Designing a Nanobody Against a Clostridial PadR Family Regulator

The binder covered two neighboring features of its target, a PadR family transcriptional regulator from Clostridia: a helical face with both hydrophobic and charged side chains, and the strands beside it. All structures and binding outcomes described here were computed, and none was checked by experiment.

Target sequence: MTNKSQMLKGILEGCVLKILNDEPCYSGELVVKLKEKGFDTVSEGTLFPMLLRLENKGLFDVERVSNPLGPSRKYYRLNDTGKAELTKFIKEWEEFRSLIDSVLEGKQ

Starting nanobody: QVQLVESGGGLVQAGGSLRLSCTASGYSISTYHLAWYRQAPGKERELVAAIFSEEDIDYADSVKGRFTISRDNTKNTVSLQMDSLKPEDTAVYYCNAVYVDDSTGWEYEFWGQGTQVTVSS

Numbering is sequential along each chain and follows no antibody scheme. The nanobody's CDR1 and CDR2 loops faced the helix spanning target Glu44 to Asn56, while CDR3 also reached the strand residues from Arg64 to Lys74. Each mutant was made from the best design so far, the incumbent, and compared with it. Changed residues always belong to the binder, and the partners they touch to the target.

1. Asp102, in CDR3, hydrogen-bonded to the backbone of target Gly45 and was changed to Glu. The mutant was predicted to engage the target about as tightly as the incumbent, which stayed. The longer side chain also bonded to Ser43 and the Glu44 backbone, with no evident gain.

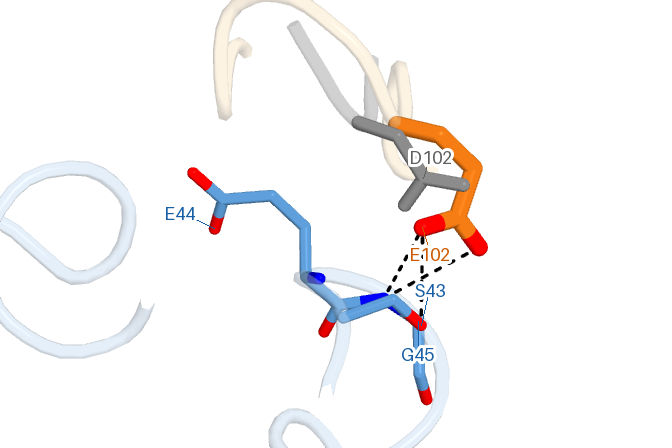
Asp102 to Glu beside target Ser43, Glu44 and Gly45, with the old side chain gray, the new one orange and the target blue. The close-ups each come from a single predicted structure, whose polar contacts are dashed; the discussion ignores those that don't recur across predictions.

2. This mutant combined Phe52 to Thr, Asp102 to Glu, Gly105 to Phe and Trp106 to Phe. Phe52 had rested on target Phe48, Pro49 and Leu52, positions 102 and 105 had bonded to Gly45 and Glu44, and Trp106 had covered Pro71 to Arg73. Together the changes severely impaired predicted binding. No reliable docking emerged, perhaps because two large aromatic side chains shrank at once.

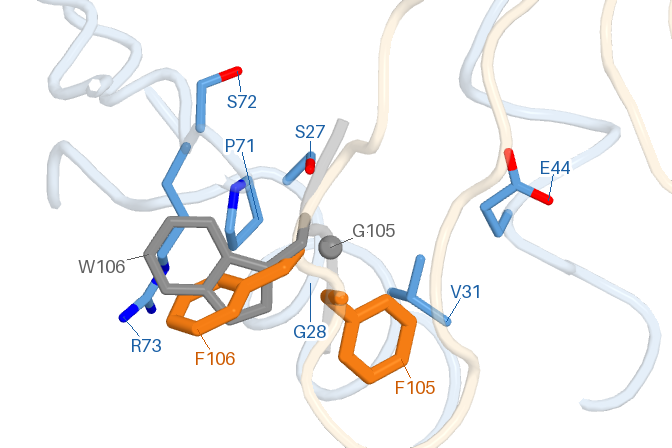
Trp106 to Phe and Gly105 to Phe near target Glu44 and Pro71 to Arg73.

3. Asp56, in CDR2, formed a salt bridge with target Arg53 and was changed to Ala. Predicted affinity was roughly maintained, and the incumbent stayed. Alanine made no lasting contact, and binder Asp58 lost its own bridge to Arg53, suggesting that these charge pairs contributed little.

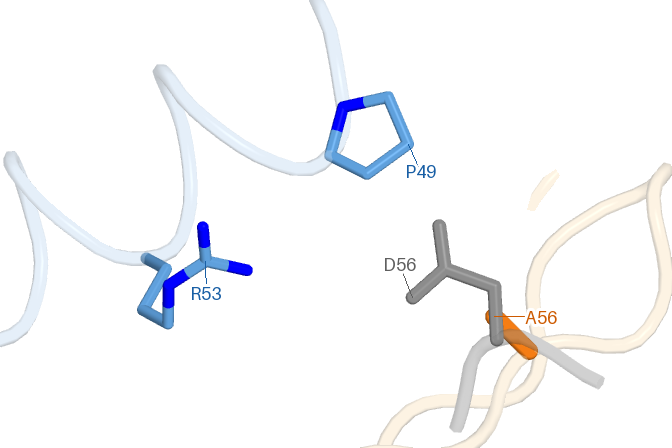
Asp56 to Ala with target Pro49 and Arg53.

4. His33, in CDR1, lay against target Phe48 and was changed to Phe. The modelled complex was tighter, and this mutant became the incumbent. The new ring touched Pro49 as well as Phe48, and probably suited this hydrophobic patch better than the polar imidazole had.

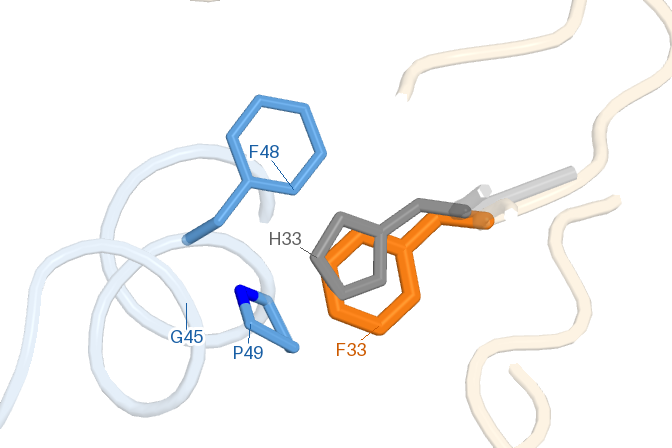
His33 to Phe with target Gly45, Phe48 and Pro49.

5. CDR3 received Val98 to Tyr, Asp102 to Thr, Gly105 to Leu and Tyr108 to Phe. Val98 had touched target Phe48, Asp102 had bonded to Ser43 and Gly45, Gly105 had grazed Ser27 and Glu44, and Tyr108 had rested on Pro71. The predicted complex seemed more loosely bound. The binder shifted, bringing Tyr98 onto Leu52 and Leu105 onto Gly28, while its Phe52 left Phe48. Added bulk may have displaced it, although no single change could be blamed.

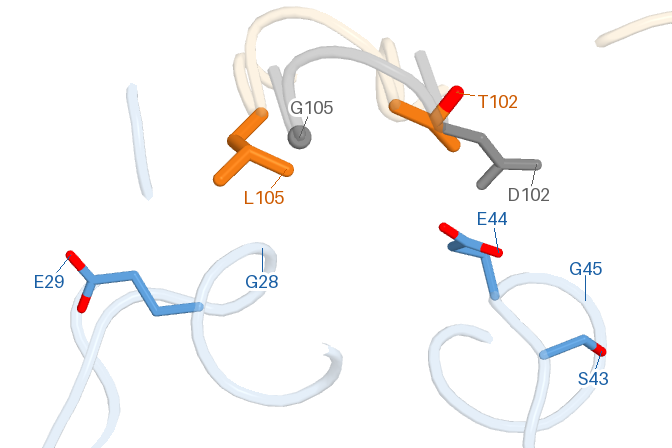
Gly105 to Leu and Asp102 to Thr near target Gly28, Glu44 and Gly45.

6. Asp58, in CDR2, lay against target Arg53, formed a salt bridge with it, and was changed to Tyr. The mutant ranked higher for predicted binding and became the incumbent, carrying Phe33 and Tyr58. Tyrosine stayed against Arg53 and hydrogen-bonded to Asn56, while the binder's framework Leu47 gained contact with Leu52. A ring with a polar tip apparently served better than a charge.

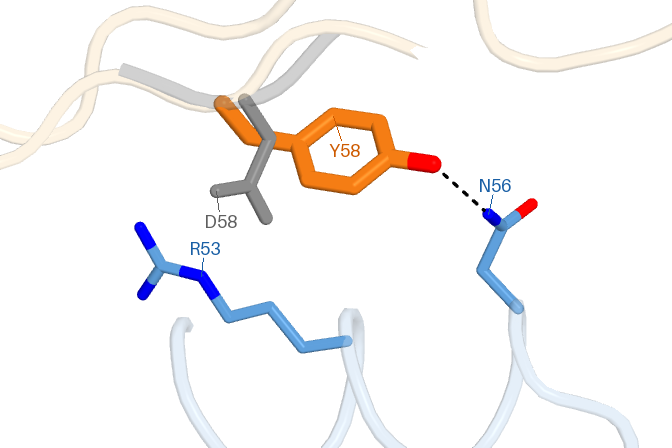
Asp58 to Tyr with target Arg53 and Asn56.

7. The changes were Phe33 to Leu, Gly105 to Asp, Trp106 to Phe and Glu107 to Leu. Phe33 had covered target Gly45, Phe48 and Pro49, while Gly105 and Trp106 had lain by Ser72 and Arg73. Glu107 had touched Phe48 and Lys74, paired with Arg64 and bonded backbone to backbone with Ser72. The mutant was predicted to engage the target far less tightly than the incumbent. It had no dependable pose, plausibly because both helix and strand contacts were disturbed.

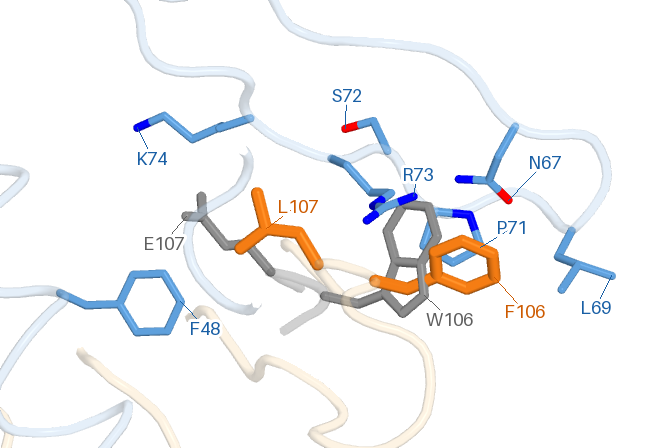
Glu107 to Leu and Trp106 to Phe near target Phe48 and Pro71 to Lys74.

8. This mutant carried Phe52 to Arg, Tyr58 to Phe, Val98 to Met and Asp102 to Leu. Phe52 and Val98 had shared target Phe48, while Tyr58 and Asp102 had bonded to Asn56 and Gly45. The set greatly impaired modelled binding. The binder could not be placed with confidence; a charge on the hydrophobic patch and the removal of hydrogen-bonding groups were both plausible causes.

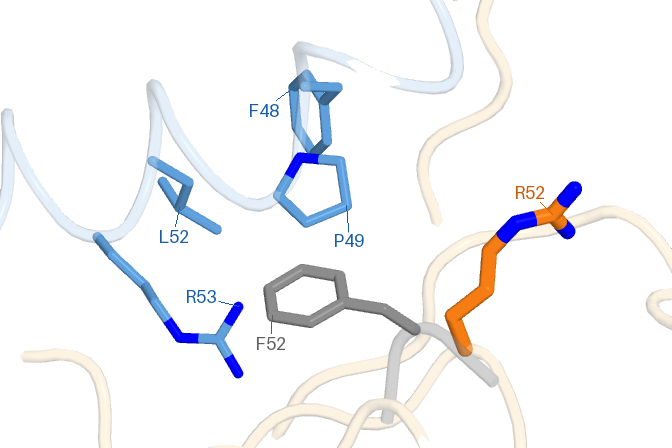
Phe52 to Arg, overlaid on the earlier pose, with target Phe48, Pro49, Leu52 and Arg53.

9. Val98, which touched target Phe48, was changed to Asp alone. Predicted affinity decreased sharply. Aspartate still lay against Phe48, and binder Glu107 lost contact with Phe48 and Lys74. Shielding a carboxylate from water beside an aromatic ring was probably costly.

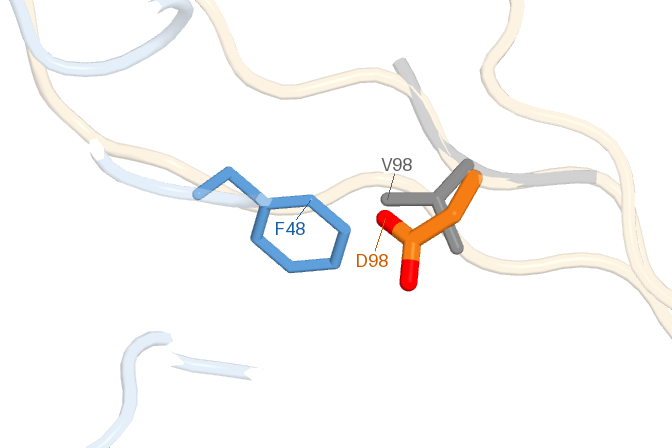
Val98 to Asp with target Phe48.

10. Thr104, in CDR3, only brushed target Glu44 and Arg73 and was changed to Arg. The computed complex was essentially no different in strength, and the incumbent stayed. Arginine found no stable partner, consistent with an exposed position.

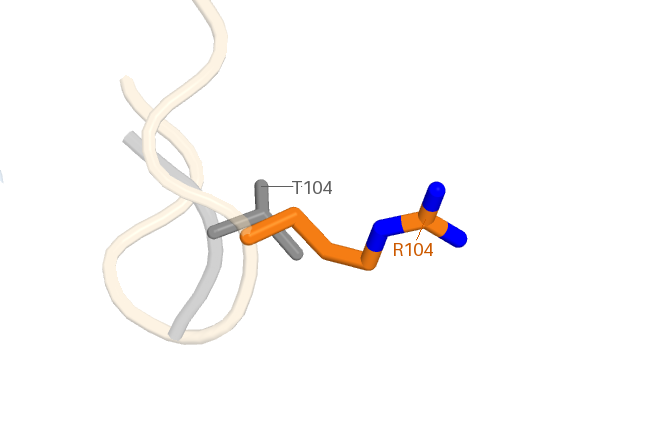
Thr104 to Arg, with no target residue near enough to be drawn.

11. The changes were Asp56 to Gly, Tyr58 to Met, Glu107 to Asp and Tyr108 to His. The old residues had engaged target Arg53, Asn56, Arg64 and Pro71, respectively, among other partners. The predicted complex seemed much more loosely bound. Its geometry was uncertain, leaving the cause open, although Asp56 had proved dispensable earlier.

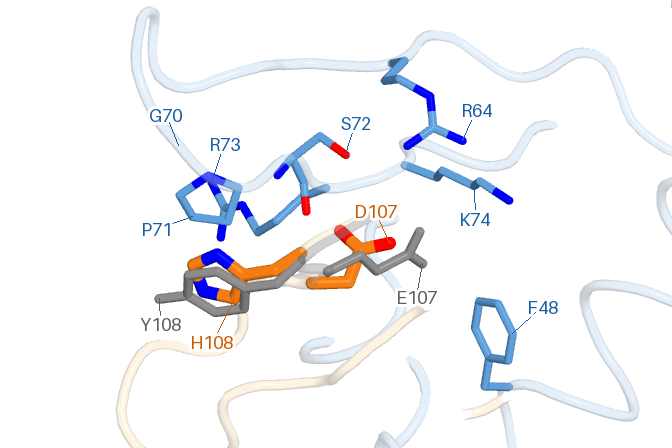
Glu107 to Asp and Tyr108 to His, overlaid on the earlier pose, near target Phe48, Arg64 and Pro71.

12. CDR3 received Asp101 to Thr, Asp102 to Leu, Gly105 to Ala and Trp106 to Met. Asp101 and Gly105 had skimmed target Glu44, Asp102 had bonded to Gly45, and Trp106 had covered Pro71 to Arg73. The mutant ranked far below the incumbent for predicted binding. No trustworthy pose was found, possibly because the loop lost both a polar anchor and its largest ring.

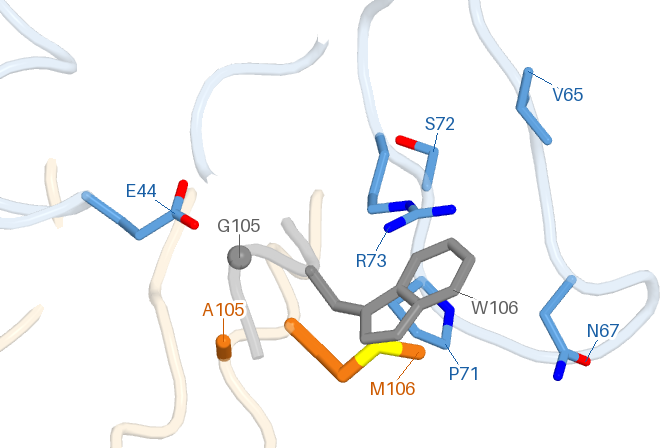
Trp106 to Met and Gly105 to Ala, overlaid on the earlier pose, near target Glu44 and Pro71 to Arg73.

13. Gly105, in light contact with target Ser27, Glu44, Ser72 and Arg73, was changed to Ile alone. The mutant was predicted to engage the target far less tightly, and it settled into no clear pose. The loop may have needed glycine's small size or backbone freedom, which would also fit the shift seen in the earlier mutant containing Leu105.

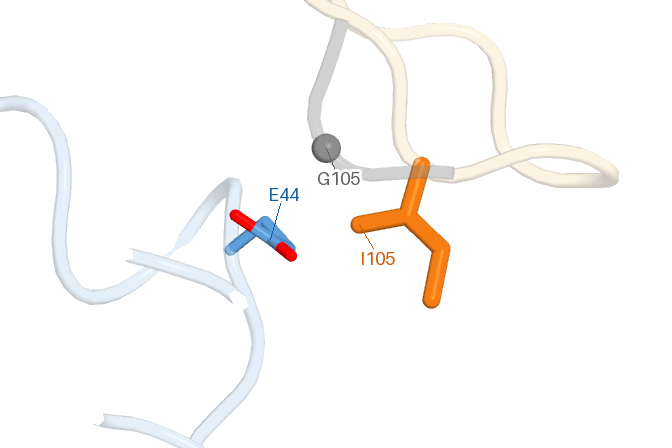
Gly105 to Ile, overlaid on the earlier pose, with target Glu44.

14. Trp106, which covered target Pro71, Ser72 and Arg73, was changed to Ser. This impaired predicted binding. Serine hydrogen-bonded to Arg73, but that apparently could not replace the indole's broad contact with the strand.

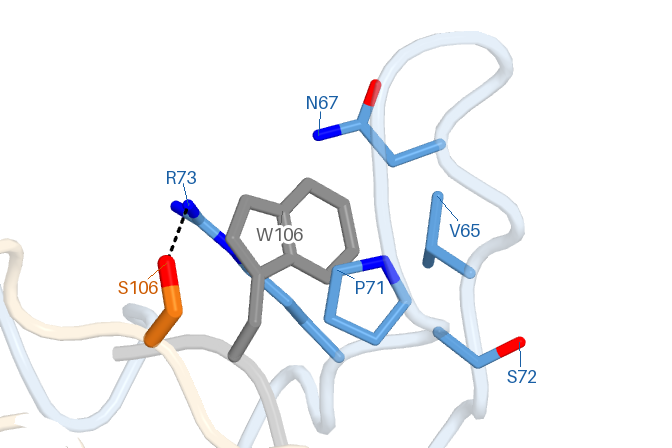
Trp106 to Ser near target Asn67 and Pro71 to Arg73.

15. Phe52, nestled against target Phe48, Pro49, Leu52 and Arg53, was changed to Tyr. Predicted affinity decreased greatly. The ring kept only Phe48 and Pro49, and binder Leu47 and Tyr58 both lost Asn56. The site probably could not accommodate the added hydroxyl without moving the binder.

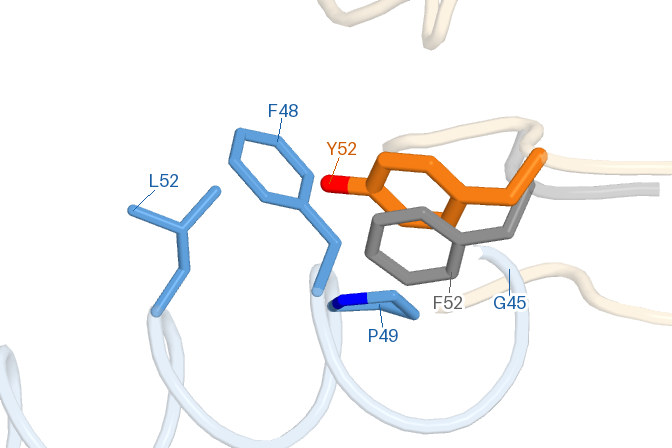
Phe52 to Tyr, with the old binder overlaid on the new pose, near target Phe48, Pro49 and Leu52.

16. This mutant combined Thr31 to Ser, in CDR1, with Asp101 to Pro, Asp102 to Glu and Thr104 to Arg. Thr31 had lacked a regular partner, Asp101 and Thr104 had brushed target Glu44, and Asp102 had bonded to Gly45. The modelled complex was tighter, and the mutant became the incumbent.

Glu102 bonded to Ser43 and the backbones of Glu44 and Gly45, despite the nearby negative charge of Glu44. Arg104 made backbone hydrogen bonds to Glu44 and Arg73, and Gly105 made one to Glu44, while binder Glu107 lost its bridge to Arg64. Ser31 and Pro101 made no lasting contact. Proline may have stiffened the loop favorably, but since Glu102 and Arg104 had each been neutral alone, the credit belonged to the combination.

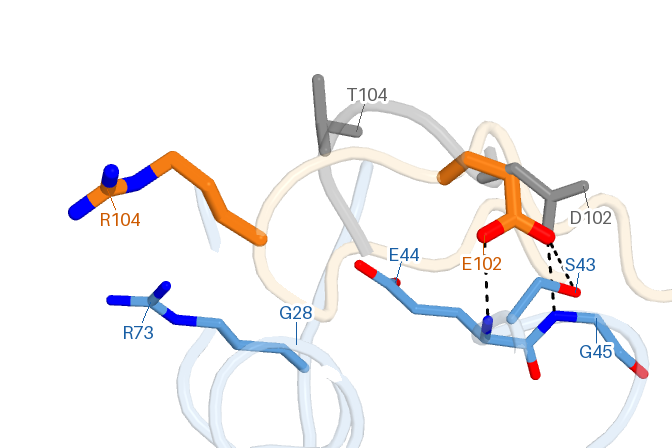
Asp102 to Glu and Thr104 to Arg near target Ser43, Glu44, Gly45 and Arg73.

17. The changes were Glu102 to Asp, Gly105 to Leu, Trp106 to Gly and Tyr108 to Glu. The first two positions had bonded to target Glu44, Trp106 had covered Asn67 and Pro71 to Arg73, and Tyr108 had rested on Pro71. The predicted complex seemed much more loosely bound. No convincing pose remained, in keeping with the earlier costs of replacing Gly105 or Trp106.

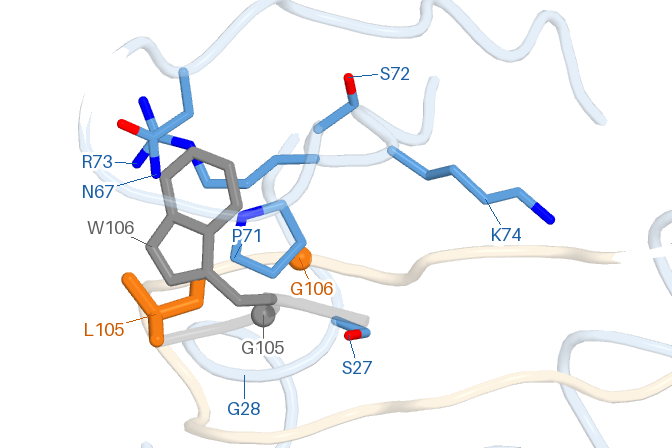
Trp106 to Gly and Gly105 to Leu near target Ser27, Gly28 and Pro71 to Arg73.

The best design was mutant 16, carrying Ser31, Phe33, Tyr58, Pro101, Glu102 and Arg104. Its interface was modelled with confidence, and its predicted binding far exceeded that of the starting nanobody.

Final nanobody: QVQLVESGGGLVQAGGSLRLSCTASGYSISSYFLAWYRQAPGKERELVAAIFSEEDIYYADSVKGRFTISRDNTKNTVSLQMDSLKPEDTAVYYCNAVYVPESRGWEYEFWGQGTQVTVSS

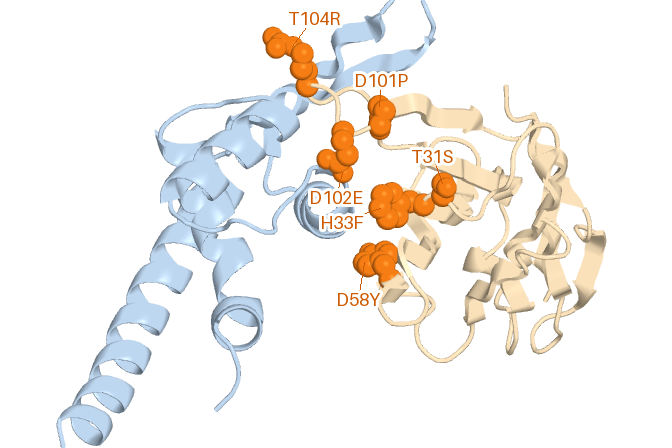
The final complex, with the target pale blue, the binder pale orange and side chains that differ from the start as orange spheres.

The predictions favored nonpolar side chains around target Phe48, Pro49 and Leu52: Phe at binder positions 33 and 52 and Val at 98, supported by Leu47 and Val100. Beside target Arg53 and Asn56 they preferred Tyr to Asp at 58, while the salt bridge from 56 was dispensable. In CDR3 they favored Trp106 over the target's Pro71 strand, Gly at 105, and Glu102 bonding to target Ser43 through Gly45 when accompanied by the other changes of mutant 16. Binder Glu107, Tyr108 and Glu109 also contacted the strands but were never tested singly. The substitutions to avoid, by these predictions, were a hydroxyl on the ring at 52, a negative charge at 98, a bulky branched residue at 105 and a small one at 106.